Interviewer: The target is thioredoxin, with this sequence: MRELTLYNEDNFREIERHEGVAVVRFSAPWCPPCQMSEDIFNHFAEQIESDIKVGKVNVDLAPVLTTKYEIWGMPSVLMFKDGQLVQRIPGVKSAGFYQQALLELKKGQ

The starting minibinder is: QRERRQRRALRKLAELIEERGLSAERERALARVFVESFMKPGGTREDAEALLEELSPEEQEVWREVIEEFYQ

The two are predicted to dock like this:
Amino acid sequence: MRELTLYNEDNFREIERHEGVAVVRFSAPWCPPCQMSEDIFNHFAEQIESDIKVGKVNVDLAPVLTTKYEIWGMPSVLMFKDGQLVQRIPGVKSAGFYQQALLELKKGQ
Amino acid sequence: QRERRQRRALRKLAELIEERGLSAERERALARVFVESFMKPGGTREDAEALLEELSPEEQEVWREVIEEFYQ
């Protein structure tokens, strides 16, 4: 089982300074679509390469990140390459959707 | 309509933080009330104004302007 790091303002620079790919899910405990879709994201996370950083943010505990990355809808999955936000995926999506988005990100240098 | 107000208010918040050189601590306090008031469903103007009690005077000045931006 892959453990997902919980990110907040204190440790998010690990994502912003990471040389490589990172995938971060923003969610909230008061968000029913977030609760209903957590297993979908966890399944996707189990299937990706171990050198890709994968984590989550609770928007209640990381308000600066939430406003900085403009998280208007939840859940939202953000994908980073070399510390730069390159893909924003709002809403509930299938594991296959996330897999395809990741493949397209890797193809773009 | 609400999305346009959210974005306008967020831009105003970001402008004021930079213009007034607010500390990280003050930015976090304002971000918290912004998330509570404008990113969660069901907030009212009265709810946002009540959060002034949780803010310092400098933060209150900013928050009042952000509330006005959202509701204008």
């Amino acid at each position: 089982m892959r453990e997902l790091t919980l990110y907040n303002e204190d440790n998010f620079r690990e994502i912003e300074r990471h040389e490589g790919v990172a995938v971060v899910r923003f969610s909230a405990p008061w968000c029913p679509p977030c609760q209903m879709s957590e297993d979908i994201f966890n399944h996707f996370a189990e299937q990706i390469e171990s050198d890709i950083k994968v984590g989550k943010v609770n928007v209640d505990l990381a308000p600066v990140l939430t406003t900085k990355y403009e998280i208007w809808g939840m859940p939202s999955v953000l994908m980073f390459k070399d510390g730069q936000l390159v893909q924003r995926i709002p809403g509930v999506k299938s594991a296959g959707f996330y897999q395809q988005a990741l493949l397209e990100l890797k193809k773009g240098q | 309509q609400r999305e346009r107000r959210q974005r306008r208010a967020l831009r105003k918040l970001a402008e004021l933080i930079e213009e007034r050189g607010l500390s990280a601590e003050r930015e976090r306090a304002l971000a918290r009330v912004f998330v509570e008031s404008f990113m969660k469903p069901g907030g009212t103007r009265e709810d946002a104004e009540a959060l002034l009690e949780e803010l310092s005077p400098e933060e209150q000045e900013v928050w009042r302007e952000v509330i006005e931006e959202f509701y204008q």

Designer: All structures and binding outcomes here are computed predictions, with no measurements behind them.

Interviewer: The first round puts valine in place of Leu10, in the binder's first helix. What happens?

Designer: Leu10 rests against the target's Thr67, Glu70 and Trp72. Predicted binding is essentially unchanged, so leucine stays. The shorter valine keeps Thr67 and Glu70 but loses Trp72. Gains elsewhere, including a salt bridge from binder Arg11 to Glu70, may compensate.

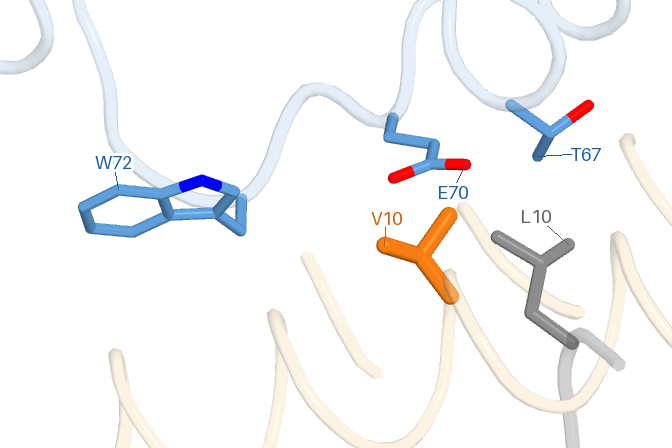
Valine (new, orange) in place of Leu10 (old, gray), with target residues Thr67, Glu70 and Trp72 in blue. In every panel, a dashed line is a polar contact in that particular model; the text follows the consensus of the predictions, so the two can differ.

Interviewer: What about tyrosine in place of Arg7, on the same helix?

Designer: Arg7 forms a salt bridge with target Glu70 and lies against Trp72. The mutation greatly reduces predicted binding. Tyrosine still meets Trp72, but the bridge goes, and binder Gln6 and Phe34 lose touch with that tryptophan. These losses may together explain the drop.

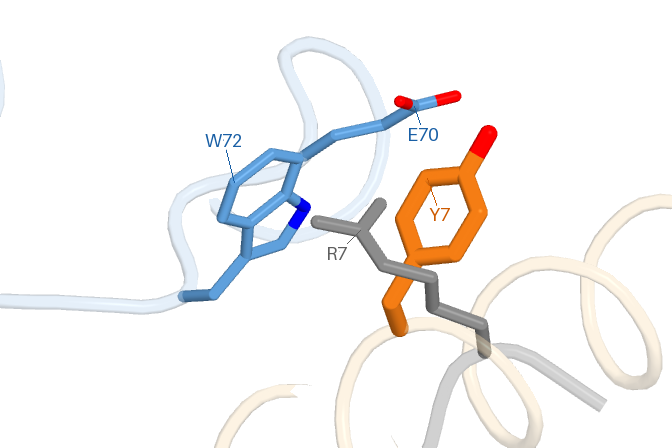
Tyrosine in place of Arg7, with target Glu70 and Trp72.

Interviewer: And lysine in place of Arg7, together with aspartate in place of Pro41?

Designer: Arg7 again starts against target Glu70 and Trp72, while Pro41, in a binder loop, touches target Trp30. Predicted binding is reduced, so the starting design remains the current lead. Lysine keeps Trp72 but makes no salt bridge despite its charge, and aspartate finds no lasting partner. Either mutation could be responsible.

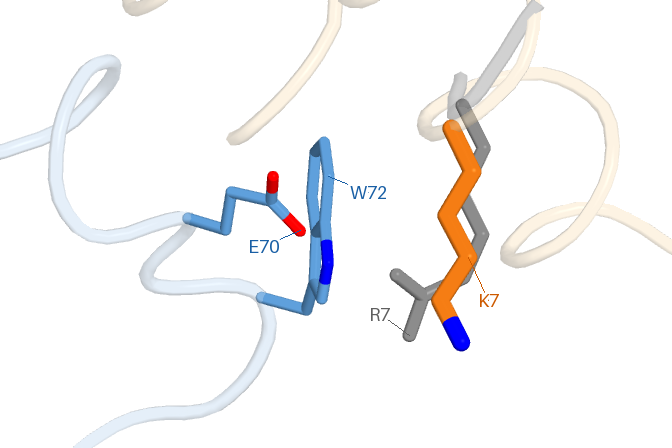
Lysine in place of Arg7, with target Glu70 and Trp72.

Interviewer: How does isoleucine in place of Gln6 fare?

Designer: Gln6, in the first helix, touches target Trp72. Predicted binding is improved, and this becomes the current lead. Isoleucine meets the same tryptophan, whose broad ring probably suits a hydrocarbon better than a polar amide. Binder Glu3 also reaches Trp72, and binder Leu13 and Ala31 gain target Thr67, although some second-helix contacts disappear.

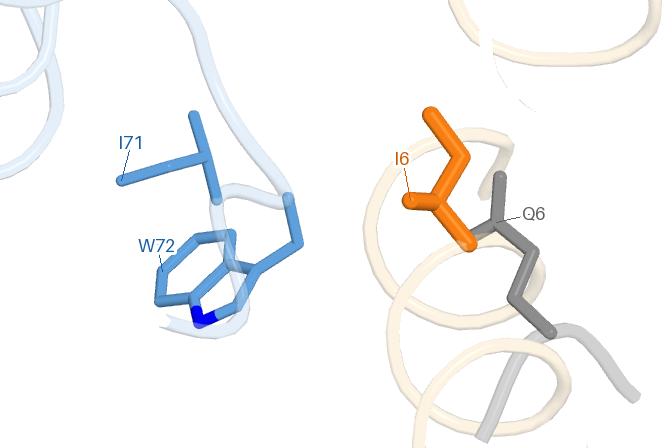
Isoleucine in place of Gln6, with target Ile71 and Trp72.

Interviewer: With Ile6 carried forward, what does phenylalanine in place of Lys40 do?

Designer: Lys40 sits in the binder loop against target Trp30. Predicted binding is sharply reduced. Yet the new ring keeps Trp30 and spreads across the target's Val59, Thr66 and Ile71 through Met74. Binder Leu13 and Ala31 come away from Thr67, so fitting the ring may disturb the helices, and losing lysine's charge may matter too.

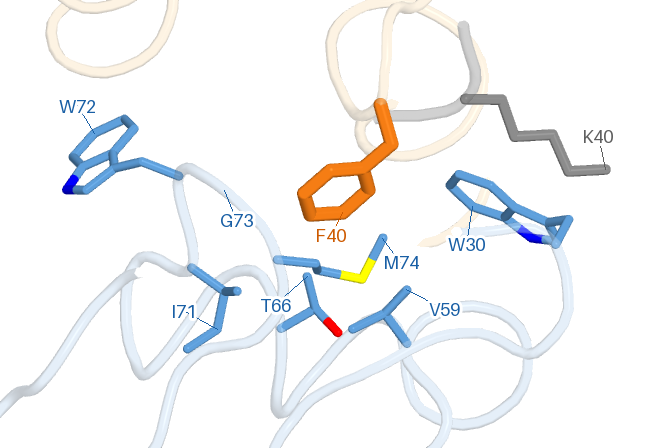
Phenylalanine in place of Lys40, with target Trp30, Val59, Thr66 and Ile71 through Met74.

Interviewer: And proline in place of Lys40?

Designer: Replacing the lysine beside target Trp30 this way greatly reduces predicted binding. The binder has no reliable modelled placement, so new contacts cannot be described. Proline removes the charge and restricts the backbone, which could distort the loop.

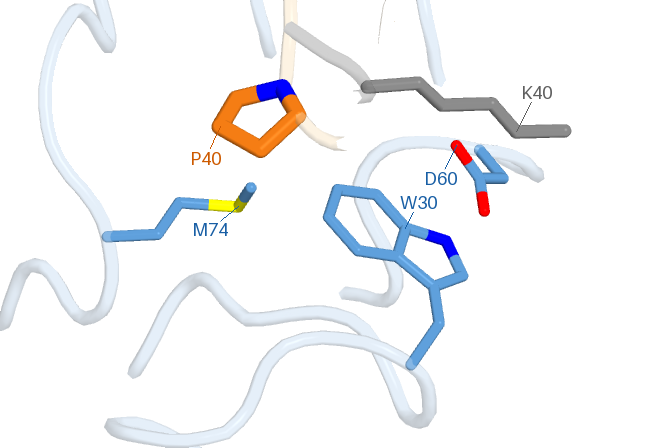
Proline in place of Lys40, with target Trp30, Asp60 and Met74.

Interviewer: What comes of isoleucine in place of Lys40?

Designer: Compared with lysine resting on target Trp30, predicted binding is much reduced. Isoleucine still touches Trp30, while binder Val35 loses target Val59. Hydrophobic contact with the tryptophan seems to be only part of what lysine provides.

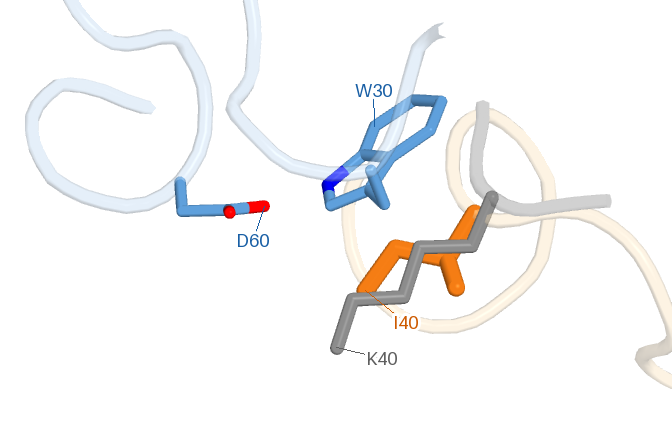
Isoleucine in place of Lys40, with target Trp30 and Asp60.

Interviewer: In the binder's second helix, what about valine in place of Ala31?

Designer: Ala31 nestles against the target's Pro63, Val64 and Thr67. There is a large reduction in predicted binding, and no dependable bound arrangement emerges. The likely reason is crowding, since a branched side chain needs more room than alanine's methyl group.

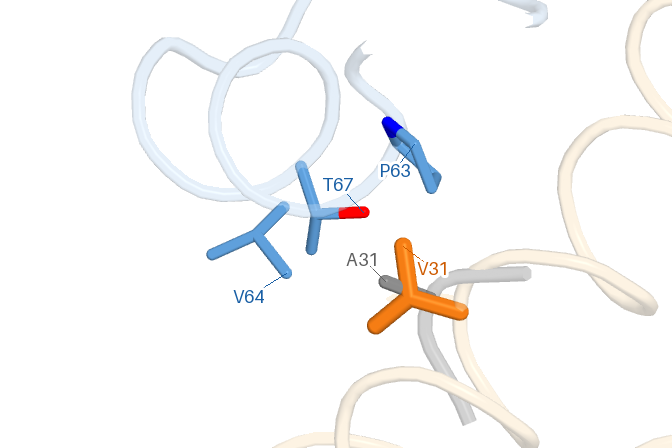
Valine in place of Ala31, with target Pro63, Val64 and Thr67.

Interviewer: The next round has histidine in place of Arg28. How does it compare?

Designer: In the current lead, this second-helix arginine touches target Val64. Predicted binding stays about the same, and arginine is retained. Histidine keeps Val64, which binder Glu27 now also reaches, suggesting that this contact does not require arginine specifically.

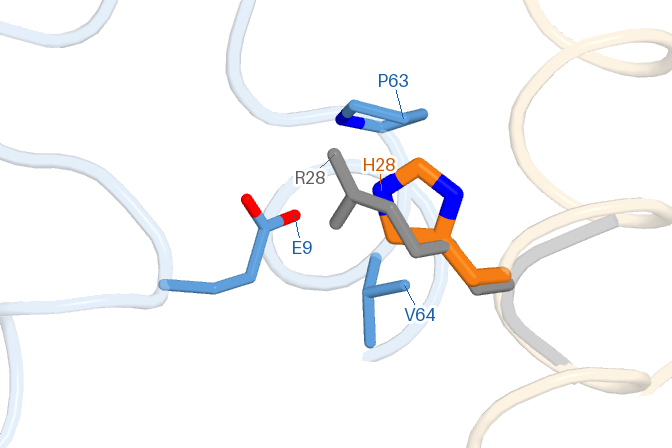
Histidine in place of Arg28, with target Glu9, Pro63 and Val64.

Interviewer: What about asparagine in place of Ile6, plus phenylalanine in place of Leu10?

Designer: Both existing residues lie against target Trp72, and Leu10 also meets Thr67 and Glu70. The pair strongly reduces predicted binding. Both replacements keep Trp72, but position 10 loses Glu70 and binder Leu13 loses Thr67. Polarity at 6 or bulk at 10 could be the cause; this round cannot separate them.

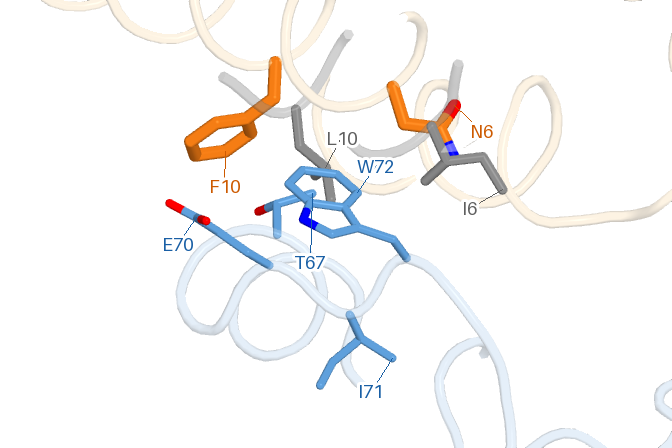
Asparagine in place of Ile6 and phenylalanine in place of Leu10, with target Thr67, Glu70, Ile71 and Trp72.

Interviewer: And methionine in place of Arg7?

Designer: In the current lead, Arg7 touches target Trp72 without a steady salt bridge to Glu70. Predicted binding is greatly reduced. Methionine also touches Trp72, so the contacts do not explain the result.

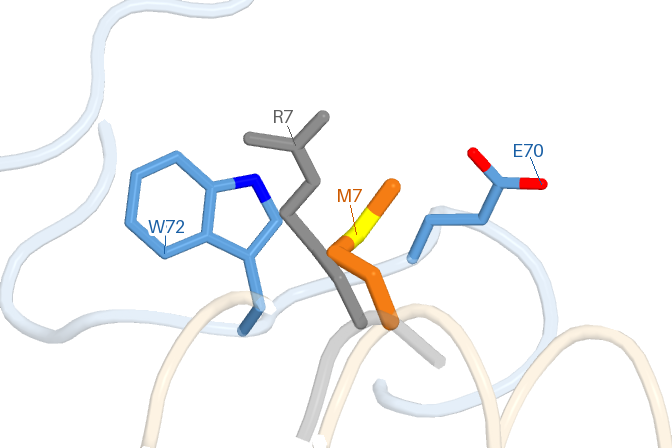
Methionine in place of Arg7, with target Glu70 and Trp72.

Interviewer: What happens with methionine in place of Arg28 and alanine in place of Met39?

Designer: Arg28 meets target Val64, while Met39 reaches from the binder loop to target Trp30, Ile71 and Met74. Predicted binding is severely reduced, and where the binder sits becomes uncertain. Shortening Met39 plausibly leaves a gap in that hydrophobic patch, although the mutation at 28 may contribute.

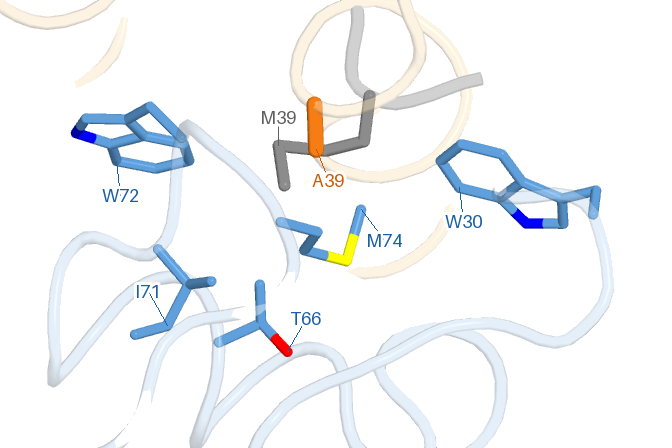
Alanine in place of Met39, with target Trp30, Thr66, Ile71, Trp72 and Met74.

Interviewer: How about isoleucine in place of Arg7?

Designer: Arg7 leans on target Trp72, and this replacement sharply reduces predicted binding. Isoleucine keeps the contact, but binder Leu10 loses Trp72, and binder Leu13 and Ala31 lose target Thr67. Branching close to the backbone may unsettle the neighbouring packing.

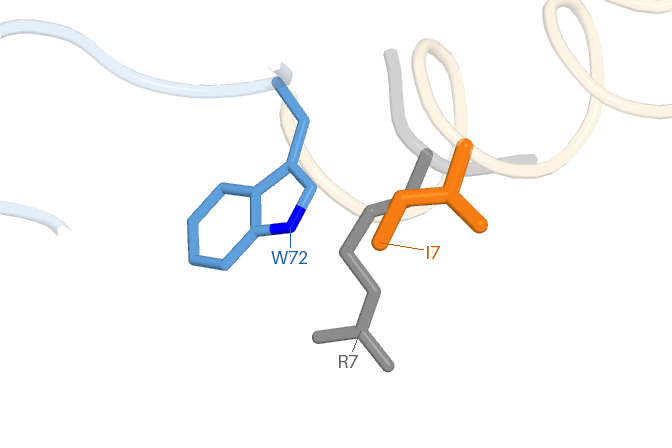
Isoleucine in place of Arg7, with target Trp72.

Interviewer: What does lysine in place of Ala31 do?

Designer: The alanine fits against target Pro63, Val64 and Thr67. Predicted binding is much reduced. Lysine reaches the same residues, but binder Leu10 loses target Glu70, and binder Leu13 and Phe34 lose Thr67. As with valine, a larger side chain probably pushes the surfaces apart.

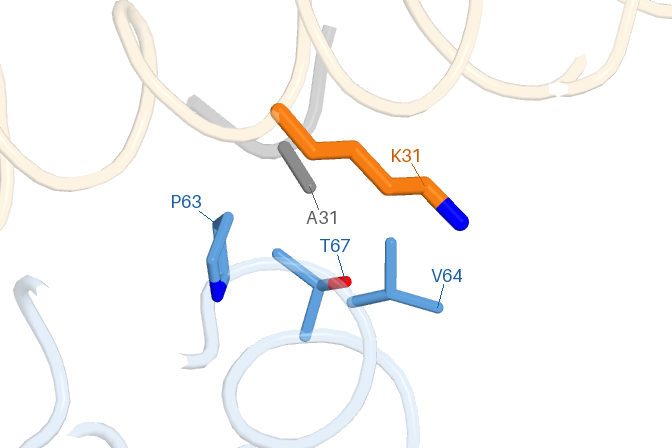
Lysine in place of Ala31, with target Pro63, Val64 and Thr67.

Interviewer: Back in the binder loop, what about threonine in place of Lys40?

Designer: Lysine's partner is target Trp30. The mutation brings a large reduction in predicted binding, even though threonine keeps Trp30 and binder Met39 gains target Trp72. The contacts offer no explanation, but a small polar group appears to be no substitute for lysine.

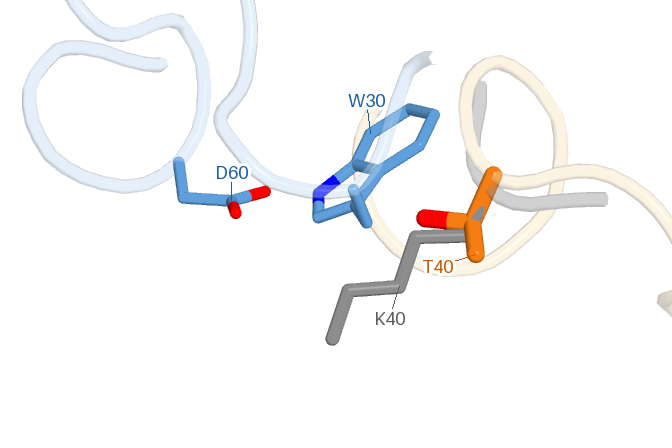
Threonine in place of Lys40, with target Trp30 and Asp60.

Interviewer: And valine in place of Lys40?

Designer: Again the lysine starts against target Trp30. Predicted binding is reduced, though less steeply than with the other replacements, and valine keeps that contact. Every substitute tried removes a long, flexible, positive side chain. Attraction to nearby target Asp60 might matter, although no steady salt bridge is modelled.

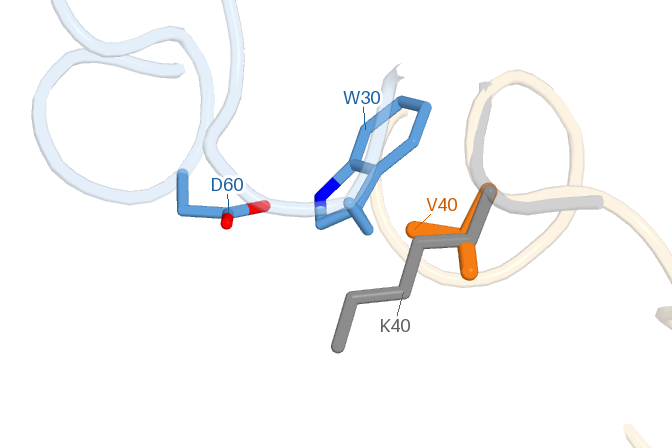
Valine in place of Lys40, with target Trp30 and Asp60.

Interviewer: How does serine in place of Arg7 fare?

Designer: Arg7 lies against target Trp72. Predicted binding is about unchanged, so the current lead stands. Serine also touches Trp72. Since this small neutral residue is tolerated, neither length nor positive charge seems essential here.

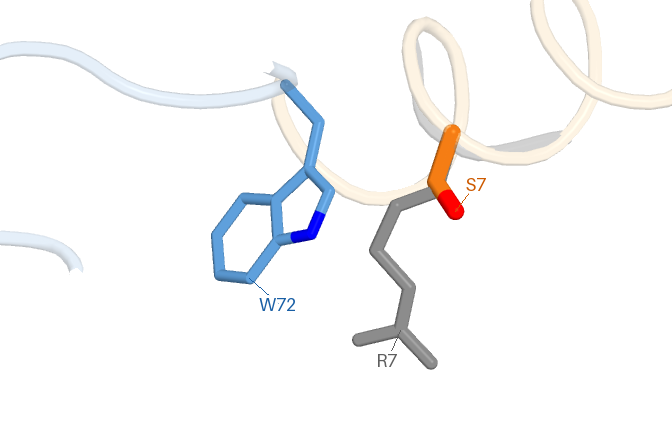
Serine in place of Arg7, with target Trp72.

Interviewer: What about phenylalanine in place of Arg7, with arginine in place of Glu36?

Designer: Arg7 touches target Trp72, while Glu36, in the binder's second helix, has no persistent target contact. Together the mutations improve predicted binding, and both enter the current lead. Phe7 meets Trp72, Arg36 has no steady partner, and binder Arg11 gains a salt bridge to target Glu70. Aromatic packing may help, but the similar tyrosine fares badly in the starting design. The charge reversal at 36 could act at a distance, so neither mutation can take the credit alone.

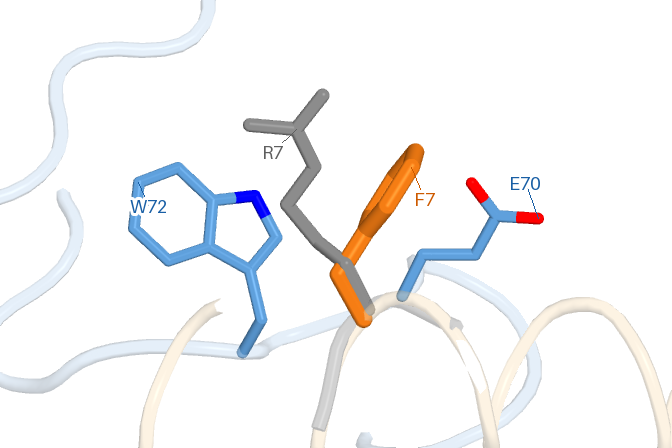
Phenylalanine in place of Arg7, with target Glu70 and Trp72.

Interviewer: And valine in place of Arg28, with threonine in place of Ala31?

Designer: Arg28 touches target Val64, and Ala31 meets Pro63, Val64 and Thr67. Predicted binding is greatly reduced, with no trustworthy placement of the binder, and neither mutation is kept. Crowding at 31 would fit the earlier rounds, though valine at 28 could share the blame.

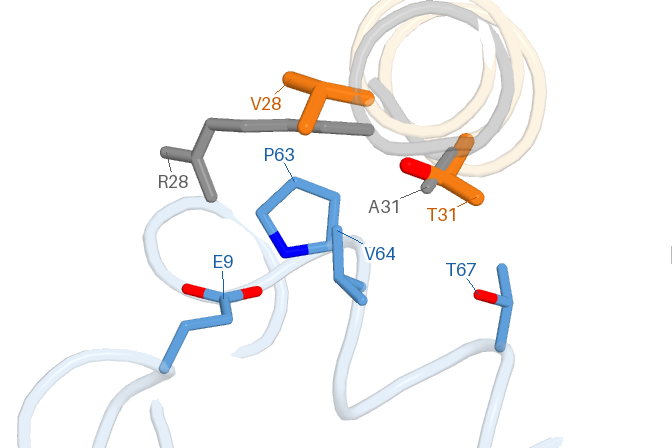
Valine in place of Arg28 and threonine in place of Ala31, with target Glu9, Pro63, Val64 and Thr67.

Interviewer: Which design is best overall?

Designer: The one with isoleucine in place of Gln6, phenylalanine in place of Arg7 and arginine in place of Glu36. Its predicted binding is greatly improved over the start, and its interface is modelled with confidence. Its sequence is: QRERRIFRALRKLAELIEERGLSAERERALARVFVRSFMKPGGTREDAEALLEELSPEEQEVWREVIEEFYQ

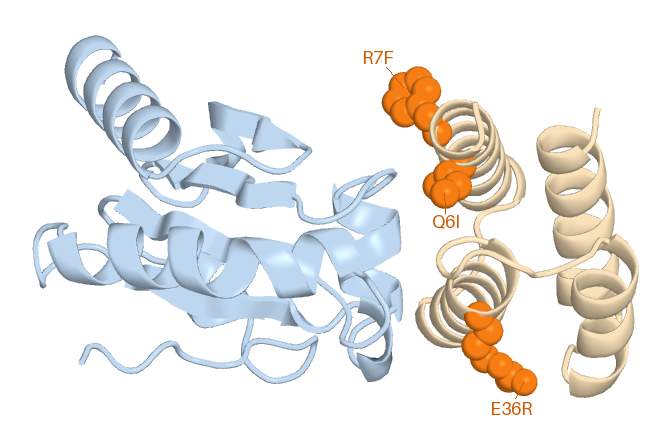
The final complex, with the target pale blue, the binder pale orange and side chains that differ from the start as orange spheres.

Interviewer: So what does this target want from a binder?

Designer: The predictions favor hydrophobic side chains from the binder's first helix around target Trp72. Isoleucine at 6 has the clearest support, and leucine or valine serves at 10. Position 7 follows no simple rule: phenylalanine is favored in combination with Arg36, arginine and serine are comparable, and tyrosine, methionine and isoleucine fare poorly. Alongside, binder Arg11 pairs with target Glu70, and binder Leu13 meets target Thr67.

On the second helix, they favor a small alanine at 31 against target Pro63, Val64 and Thr67, with the binder's hydrophobic Phe34 and Val35 extending that surface. Position 28 accepts arginine or histidine. In the loop facing target Trp30, they favor keeping Lys40, and probably Met39 and Pro41, which change only in paired mutations.

The predictions argue most clearly against enlarging Ala31 or replacing Lys40, even with a side chain that touches more of the target.